User: What surface of adenosylmethionine decarboxylase from Flavobacteriaceae does this nanobody cover?

Target: MHIGIHATWDAYNCNAHAISFVDKVEGVLHVITDTLDLKEVNGSFKQFEPVGVTGVILLEESHISIHTWPEHNYAAIDVFSCKAFDADLVTEIIKKELLSNQVKTTILNRGSLEMVKNVQKVLR

Nanobody: EVQLVESGGGLVQPGGSLRLSCAASGFTILSGSGIGWVRRAPGKGEELVARIHARSGFTSYADSVKGRFTISADISKNTAYLQMNSLRVEDTAVYYCAKAEYDDDAGKYRFAYWGQGTLVTVSS

Modelled complex:
Amino acid sequence: MHIGIHATWDAYNCNAHAISFVDKVEGVLHVITDTLDLKEVNGSFKQFEPVGVTGVILLEESHISIHTWPEHNYAAIDVFSCKAFDADLVTEIIKKELLSNQVKTTILNRGSLEMVKNVQKVLR
Amino acid sequence: EVQLVESGGGLVQPGGSLRLSCAASGFTILSGSGIGWVRRAPGKGEELVARIHARSGFTSYADSVKGRFTISADISKNTAYLQMNSLRVEDTAVYYCAKAEYDDDAGKYRFAYWGQGTLVTVSS
């Protein structure tokens, strides 16, 4: 059993325009959060020059972030959540919205409950 | 109390068009869950033809129908539609409307509620 799930998406062969500017990139993150029915608390986005975006949206029990490199047609997206979510659905959204034909999805379980208990025993 | 009622099926010649409707009751289609169209032909398994998540506007299609079929939703009528153009004999099937629900155990949306189906026959 684990405290949370952390998923990452490496999106290759993205359309460069789709990942170059804050307006478009923020819109993609909102498609994801709206589809998963996740509530935004706050967000922060940085526009790099001449292109490229770093962004984070803080959600009620999680976050979503994105980093883009239009010069490499690549974007990195991640979600950490203490509740399960449909990572395969997010993969579909990323492919469609970023026009990517190759997305590597990695899922990590975070915070082993066994290790939390064992750390307390070791400190004795 | 969740109900889905399909209509609009019938006999049509190849190259023709049909519009299927799925009237929903007992829930709002504006929810985060998705509405899908699934078809079953004799001797074949189920195929997810199209899906819409009305809150985000996200849609997806099976490769076999891309460019020919369009899924949409009318929130005020609580109804989803499948516009089927350029119909082929291979599109002959019973078409079911289904509502997705998040399955915590599977970590995925799964179609949990189904209509009775509407028959589409494409024949010259």
């Amino acid at each position: 059993m684990h405290i949370g799930i952390h998923a990452t998406w490496d999106a290759y062969n993205c359309n460069a325009h789709a990942i170059s500017f804050v307006d478009k990139v923020e819109g993609v993150l909102h498609v994801i959060t709206d589809t998963l029915d996740l509530k935004e608390v706050n967000g922060s986005f940085k526009q790099f020059e001449p292109v490229g975006v770093t962004g984070v949206i803080l959600l009620e029990e999680s976050h979503i972030s994105i980093h883009t490199w239009p010069e490499h047609n690549y974007a990195a997206i991640d979600v950490f959540s203490c509740k399960a979510f449909d990572a395969d659905l997010v993969t579909e959204i990323i492919k469609k919205e970023l026009l990517s034909n190759q997305v590597k999805t990695t899922i990590l379980n975070r915070g082993s409950l066994e290790m939390v208990k064992n750390v307390q025993k070791v400190l004795r | 109390e969740v109900q889905l009622v399909e209509s609009g099926g019938g006999l049509v010649q190849p190259g023709g068009s049909l519009r299927l409707s799925c009237a929903a009751s007992g829930f709002t289609i504006l929810s985060g869950s998705g509405i899908g169209w699934v078809r079953r032909a004799p001797g074949k398994g189920e195929e997810l033809v199209a899906r819409i998540h009305a809150r985000s506007g996200f849609t997806s299609y099976a490769d076999s129908v891309k460019g020919r079929f369009t899924i949409s939703a009318d929130i005020s009528k609580n109804t989803a539609y499948l516009q089927m153009n350029s119909l082929r004999v291979e599109d002959t099937a019973v078409y079911y409307c289904a509502k997705a629900e998040y399955d915590d155990d599977a970590g995925k949306y799964r179609f949990a509620y189904w209509g009775q189906g509407t028959l589409v026959t494409v024949s010259s």

Advisor: It covers a helical patch and neighboring loops. CDR2 lies against target V31, D34, T35, D37, E92, I93 and K96, while CDR3 meets target A84, F85, D86 and L89. Numbering is sequential along each chain. Every structure and binding outcome here is computed rather than measured.

User: Binder K108 grazes target D86 and D88. Assume we swap K to R at position 108. Is binding predicted to drop?

Advisor: Yes, so the starting design stays. Arginine forms a salt bridge with target D88 and touches I107, but the pose shifts and binder Y109 loses its backbone hydrogen bond to target D86, perhaps outweighing the gains.

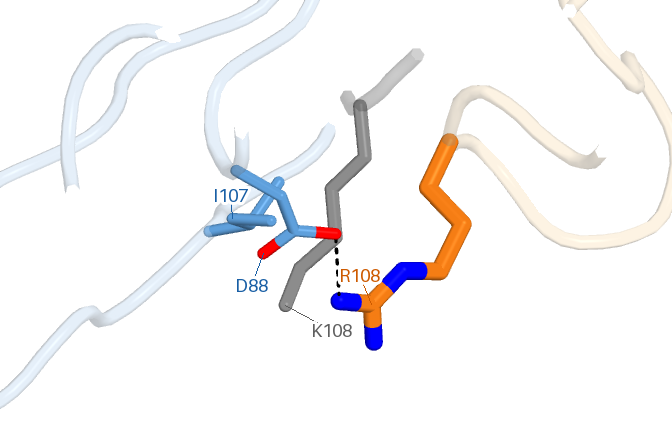
K to R at position 108, with the old side chain gray, the new one orange, and target D88 and I107 blue. Here and below, any dashes link polar atoms that lie close in one sampled model; the text counts only contacts that most of the models share.

User: Binder R55 touches target D34 and forms a salt bridge with D37. Does R to K at position 55 weaken binding?

Advisor: It is predicted to strengthen it, making this the best design so far. Lysine keeps the positive charge that suits these aspartates, though the unchanged contacts don't explain the gain.

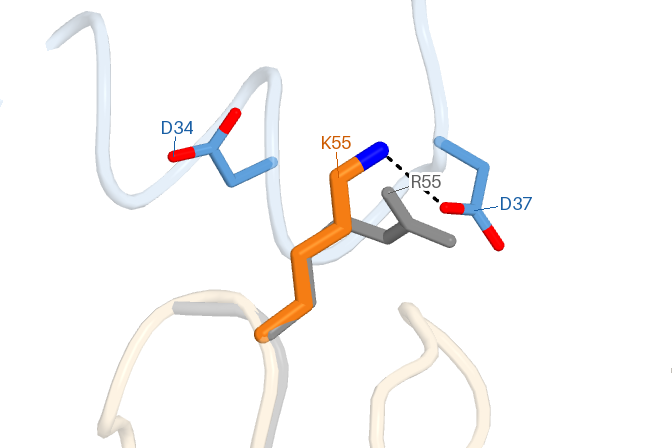
R to K at position 55, beside target D34 and D37.

User: Binder R51 now skims target L89 and E92; binder Y109 lies against target D86 and L89. Do R to D at position 51 and Y to I at position 109 tighten or loosen the modelled complex?

Advisor: They loosen it greatly, leaving no reliable pose. An acid near target E92 or the missing aromatic ring could be responsible.

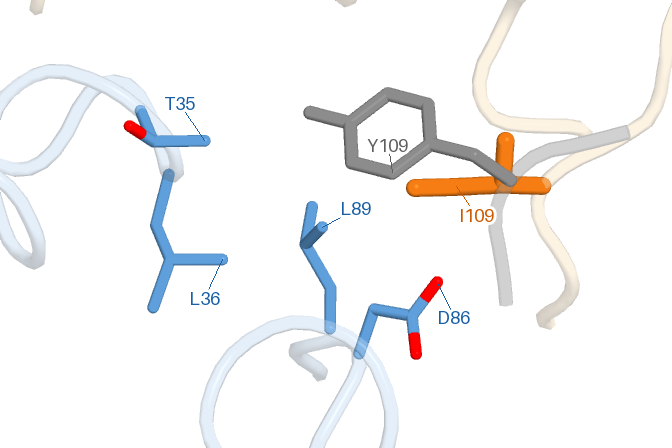
Y to I at position 109, overlaid on the earlier pose near target D86 and L89.

User: Binder T59 hydrogen-bonds to target K96 through backbone and side chain. What happens with T to S at position 59?

Advisor: Predicted binding stays about level, and threonine is kept. Only the backbone bond remains, suggesting the side-chain bond matters little.

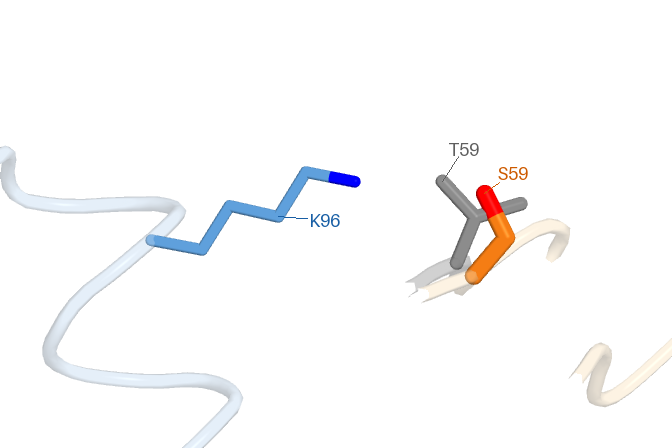
T to S at position 59, beside target K96.

User: Binder G34 has no steady contact, H53 touches target T35, K55 meets target D34 and D37, and G107 brushes target F85 and D86. Is the interface damaged by G to A at position 34, H to F at 53, K to R at 55 and G to F at 107?

Advisor: Yes, predicted binding suffers. Binder F53 adds target L89 and F107 reaches target A84, while R55 loses target D34. Undoing the favorable lysine swap may contribute, but the effects are entangled.

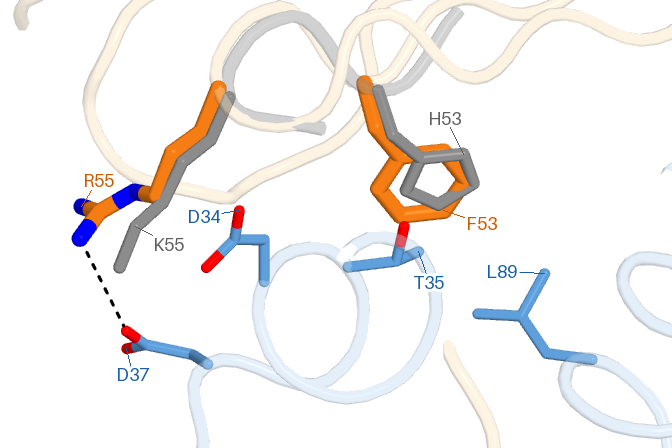
H to F at position 53 and K to R at 55, with target D34, T35, D37 and L89.

User: Binder S56 nestles against target V31, D34 and T35, hydrogen-bonding to T35. Which binds more tightly, S to W at position 56 or the best design so far?

Advisor: The best design so far, by a wide predicted margin. The variant finds no convincing pose, probably because tryptophan cannot fit serine's space or replace its hydroxyl.

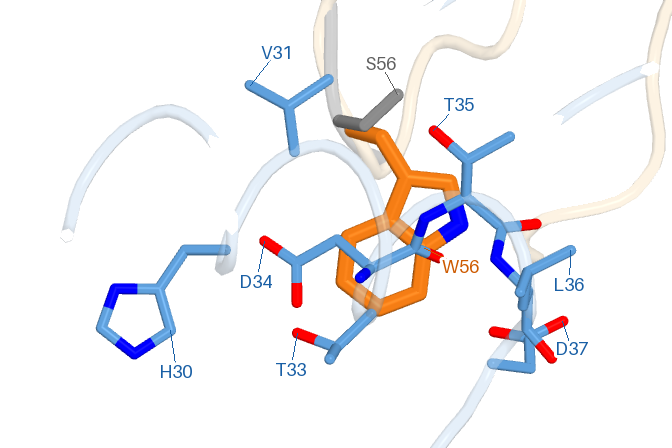
S to W at position 56, overlaid on the earlier pose near target V31, D34 and T35.

User: Binder S31 grazes target D37, to which G32's backbone hydrogen-bonds. Binder F58 contacts target V31, E92, I93 and K96, and Y102 covers target A84 through D86. Assume S to T at position 31, G to D at 32, F to Y at 58 and Y to N at 102. Is binding predicted to drop?

Advisor: Yes, steeply, with no dependable pose. Repulsion from target D37, a buried hydroxyl or lost loop packing could each contribute.

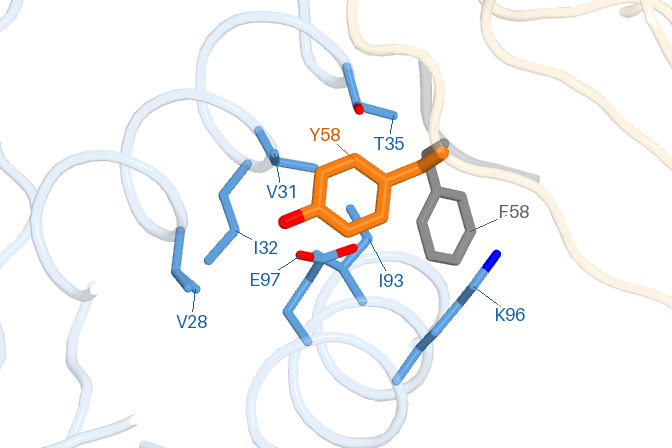
F to Y at position 58, overlaid on the earlier pose near target V31, I93 and K96.

User: Binder Y102 also hydrogen-bonds to the backbone of target F85. Does Y to L at position 102 alone make a weaker binder?

Advisor: Yes, it is predicted to be weaker. Leucine still covers target A84 through D86 but cannot make that bond. The pose shifts and some CDR2 packing disappears, which may explain the decline.

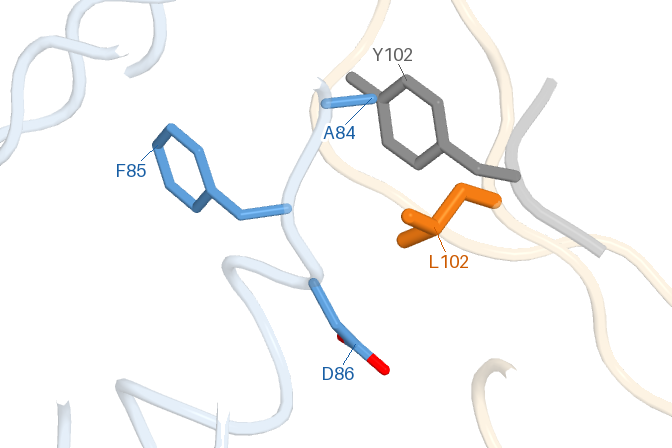
Y to L at position 102, beside target A84, F85 and D86.

User: Along that target loop, binder G107 makes only glancing contact, and D104 and A106 nothing steady. Do Y to F at position 102, D to E at 104, A to L at 106 and G to R at 107 tighten or loosen the modelled complex?

Advisor: They tighten it, and all are carried forward. Binder F102 keeps the loop packing without the hydrogen bond, E104 grazes target A84, and L106 has no steady partner. Binder R107 reaches target I5 and hydrogen-bonds to target N109. Extending onto these strands plausibly helps, though no swap is isolated.

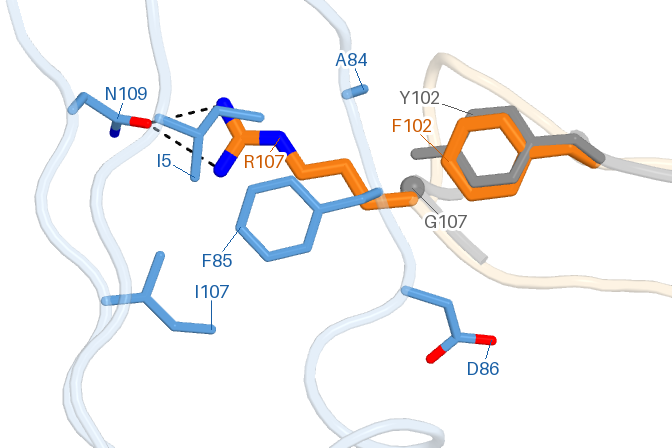
Y to F at position 102 and G to R at 107, with target I5, A84, F85, D86 and N109.

User: Binder K108 now forms a salt bridge with target D88. What happens with K to Y at position 108?

Advisor: Predicted binding falls sharply. Tyrosine touches target I107, but the bridge disappears, the pose shifts, and binder S56 loses its hydrogen bond to target T35. Since arginine also shifts the pose, lysine's shape may matter alongside its charge.

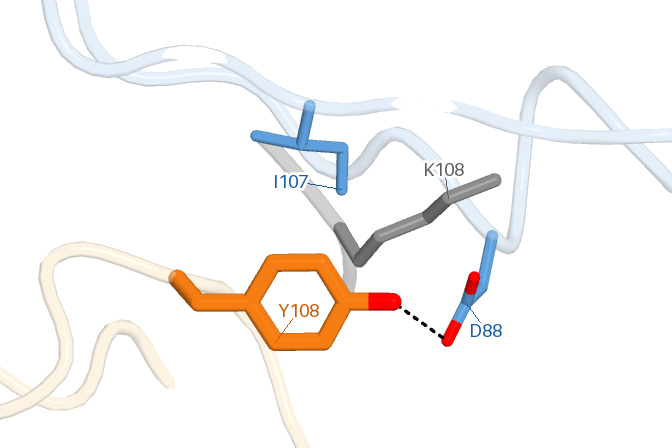
K to Y at position 108, beside target D88 and I107.

User: Binder R51 brushes target L89, H53 touches target T35, K55 pairs with target D37, and F102 covers target A84 through D86. Is the interface damaged by R to M at position 51, H to K at 53, K to N at 55 and F to V at 102?

Advisor: Yes, predicted binding suffers badly, and no trustworthy pose emerges. Losing both a salt bridge and aromatic packing may be too much.

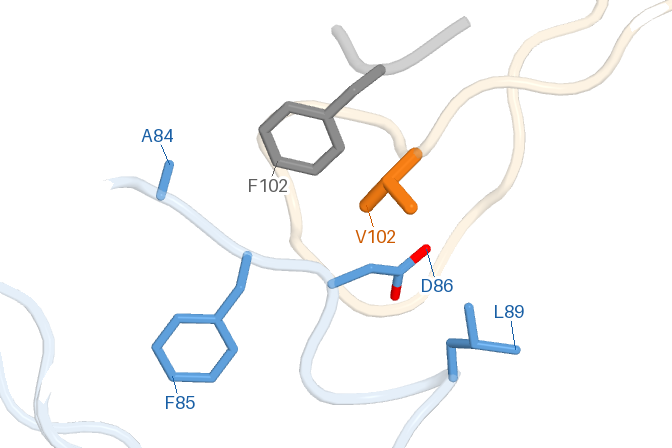
F to V at position 102, overlaid on the earlier pose near target A84, F85 and D86.

User: Binder F58 rests against target E92, I93 and K96, and F102 against target A84 through D86. Compare F to W at position 58 plus F to Y at 102 with the best design so far: which binds more tightly?

Advisor: The best design so far is predicted to be much tighter. Yet binder W58 adds target V31 and L89, and Y102 regains its bond to target F85, so the contacts don't explain it. Tyrosine is tolerated in earlier designs, making tryptophan's bulk a suspect.

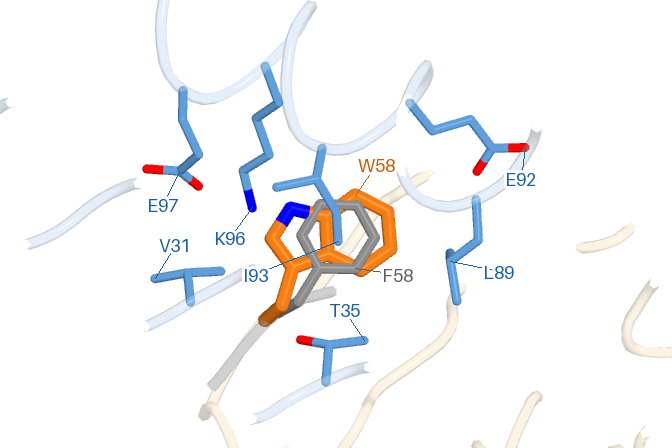
F to W at position 58, among target V31, L89, E92, I93 and K96.

User: Binder H53 touches target T35, and F102 still covers the loop. Assume H to F at position 53 and F to L at 102. Is binding predicted to drop?

Advisor: No, it is predicted to rise, making this the best design so far. Binder F53 spans target T35 and L89, L102 holds target A84 and F85, and E104 settles against target A84. A nonpolar ring plausibly suits target L89. Both new residues also appear in losing designs, so context seems to matter.

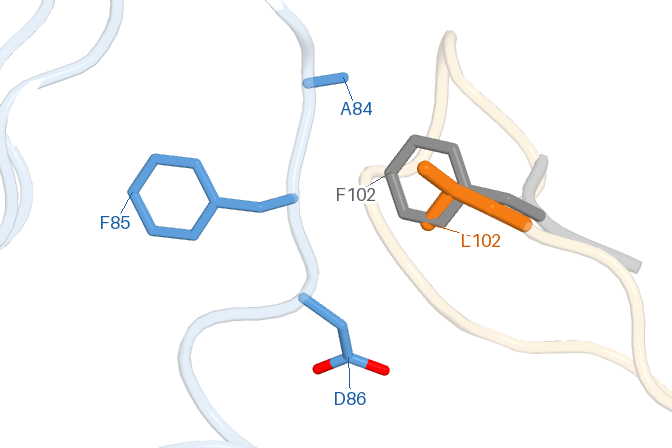
F to L at position 102, beside target A84, F85 and D86.

User: Binder R107 touches target I5 and hydrogen-bonds to target N109. Does R to F at position 107 make a weaker binder?

Advisor: Yes, in the prediction. Phenylalanine meets target I5 and A84, but binder E104 loses its packing and the hydrogen bond is gone. Arginine's polar tip probably earns its place.

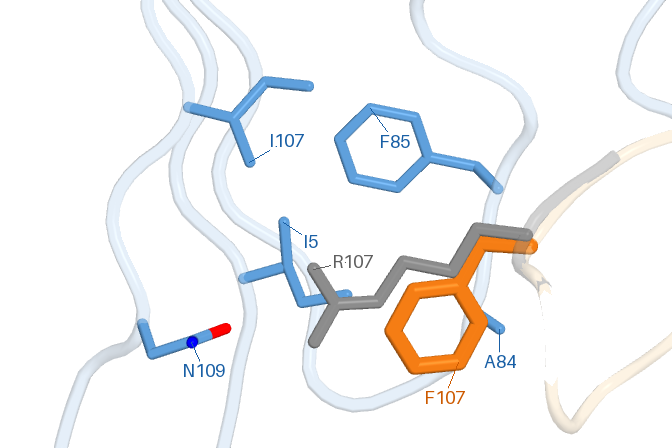
R to F at position 107, near target I5, A84 and N109.

User: Binder F58 contacts both target helices, L102 target A84 and F85, R107 target I5 and N109, and Y109 target D86 and L89. Do F to V at position 58, L to T at 102, R to D at 107 and Y to K at 109 tighten or loosen the modelled complex?

Advisor: They loosen it severely, leaving the pose uncertain, probably because nonpolar packing is stripped from several places together.

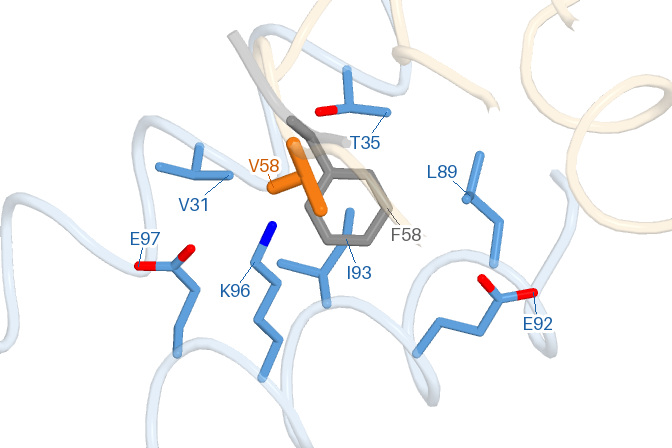
F to V at position 58, overlaid on the earlier pose near target V31, L89 and I93.

User: Binder L102 lies against target A84 and F85. What happens with L to R at position 102?

Advisor: Predicted binding plunges. Arginine only skims target L36, K83 and A84, and binder E104 loses its packing. A positive charge probably suits this nonpolar spot beside target K83 poorly.

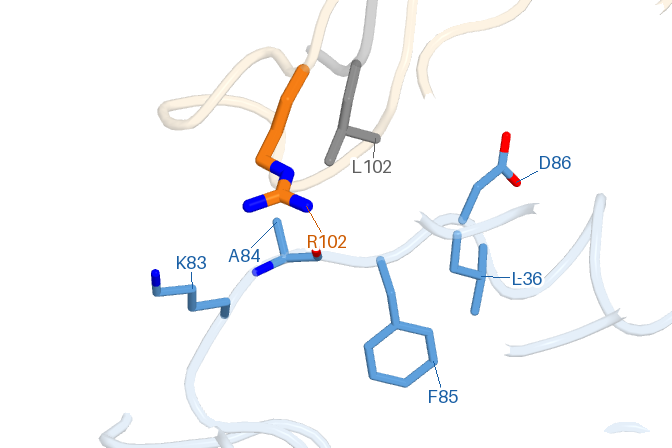
L to R at position 102, near target L36, K83, A84 and F85.

User: Binder F53 touches target T35 and L89, K55 target D34 and D37, E104 target A84, and Y109 target D86 and L89. Is the interface damaged by F to Y at position 53, K to S at 55, E to A at 104 and Y to L at 109?

Advisor: Yes, predicted binding suffers greatly, with no credible pose. Removing the salt bridge and altering both rings near target L89 may share the blame.

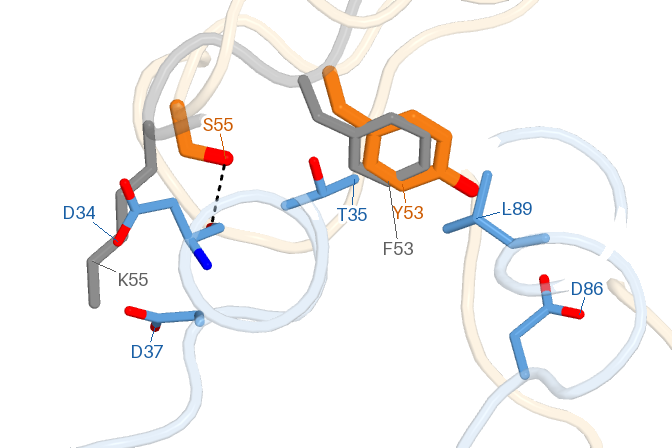
K to S at position 55 and F to Y at 53, overlaid on the earlier pose near target D34, T35, D37 and L89.

User: Which design is best overall, and what does this target want?

Advisor: The design carrying F53, K55, L102, E104, L106 and R107 has a confident modelled interface and is predicted to bind far better than the start.

Its sequence: EVQLVESGGGLVQPGGSLRLSCAASGFTILSGSGIGWVRRAPGKGEELVARIFAKSGFTSYADSVKGRFTISADISKNTAYLQMNSLRVEDTAVYYCAKAELDEDLRKYRFAYWGQGTLVTVSS

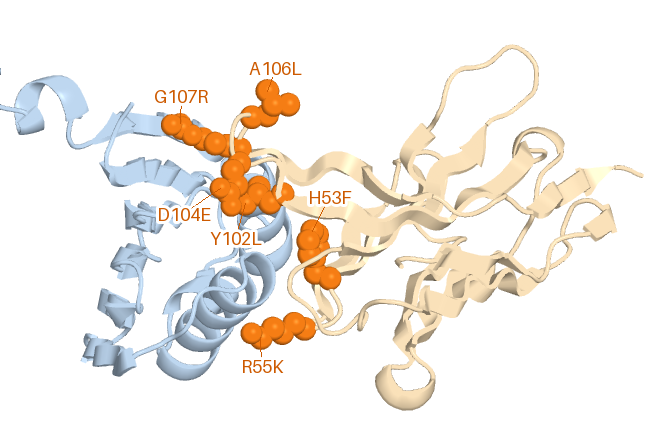
The final complex, with the target pale blue, the binder pale orange and the changed side chains as orange spheres.

Against the target's helices, the predictions favor phenylalanines at binder positions 53 and 58, a small hydrogen-bonding serine at 56, and a backbone bond from 59 to target K96. Positive binder residues meet the surrounding acids: R51 with target E92, K55 with target D37, and K108 with target D88. Lysine is preferred to arginine at both 55 and 108.

In CDR3, they favor leucine or an aromatic ring at 102, depending on context, arginine at 107 reaching the target's strands, and tyrosine at 109 over target D86 and L89. They argue against bulk at 56, arginine at 102, aromatic replacements at 107 or 108 and, less certainly, tryptophan at 58.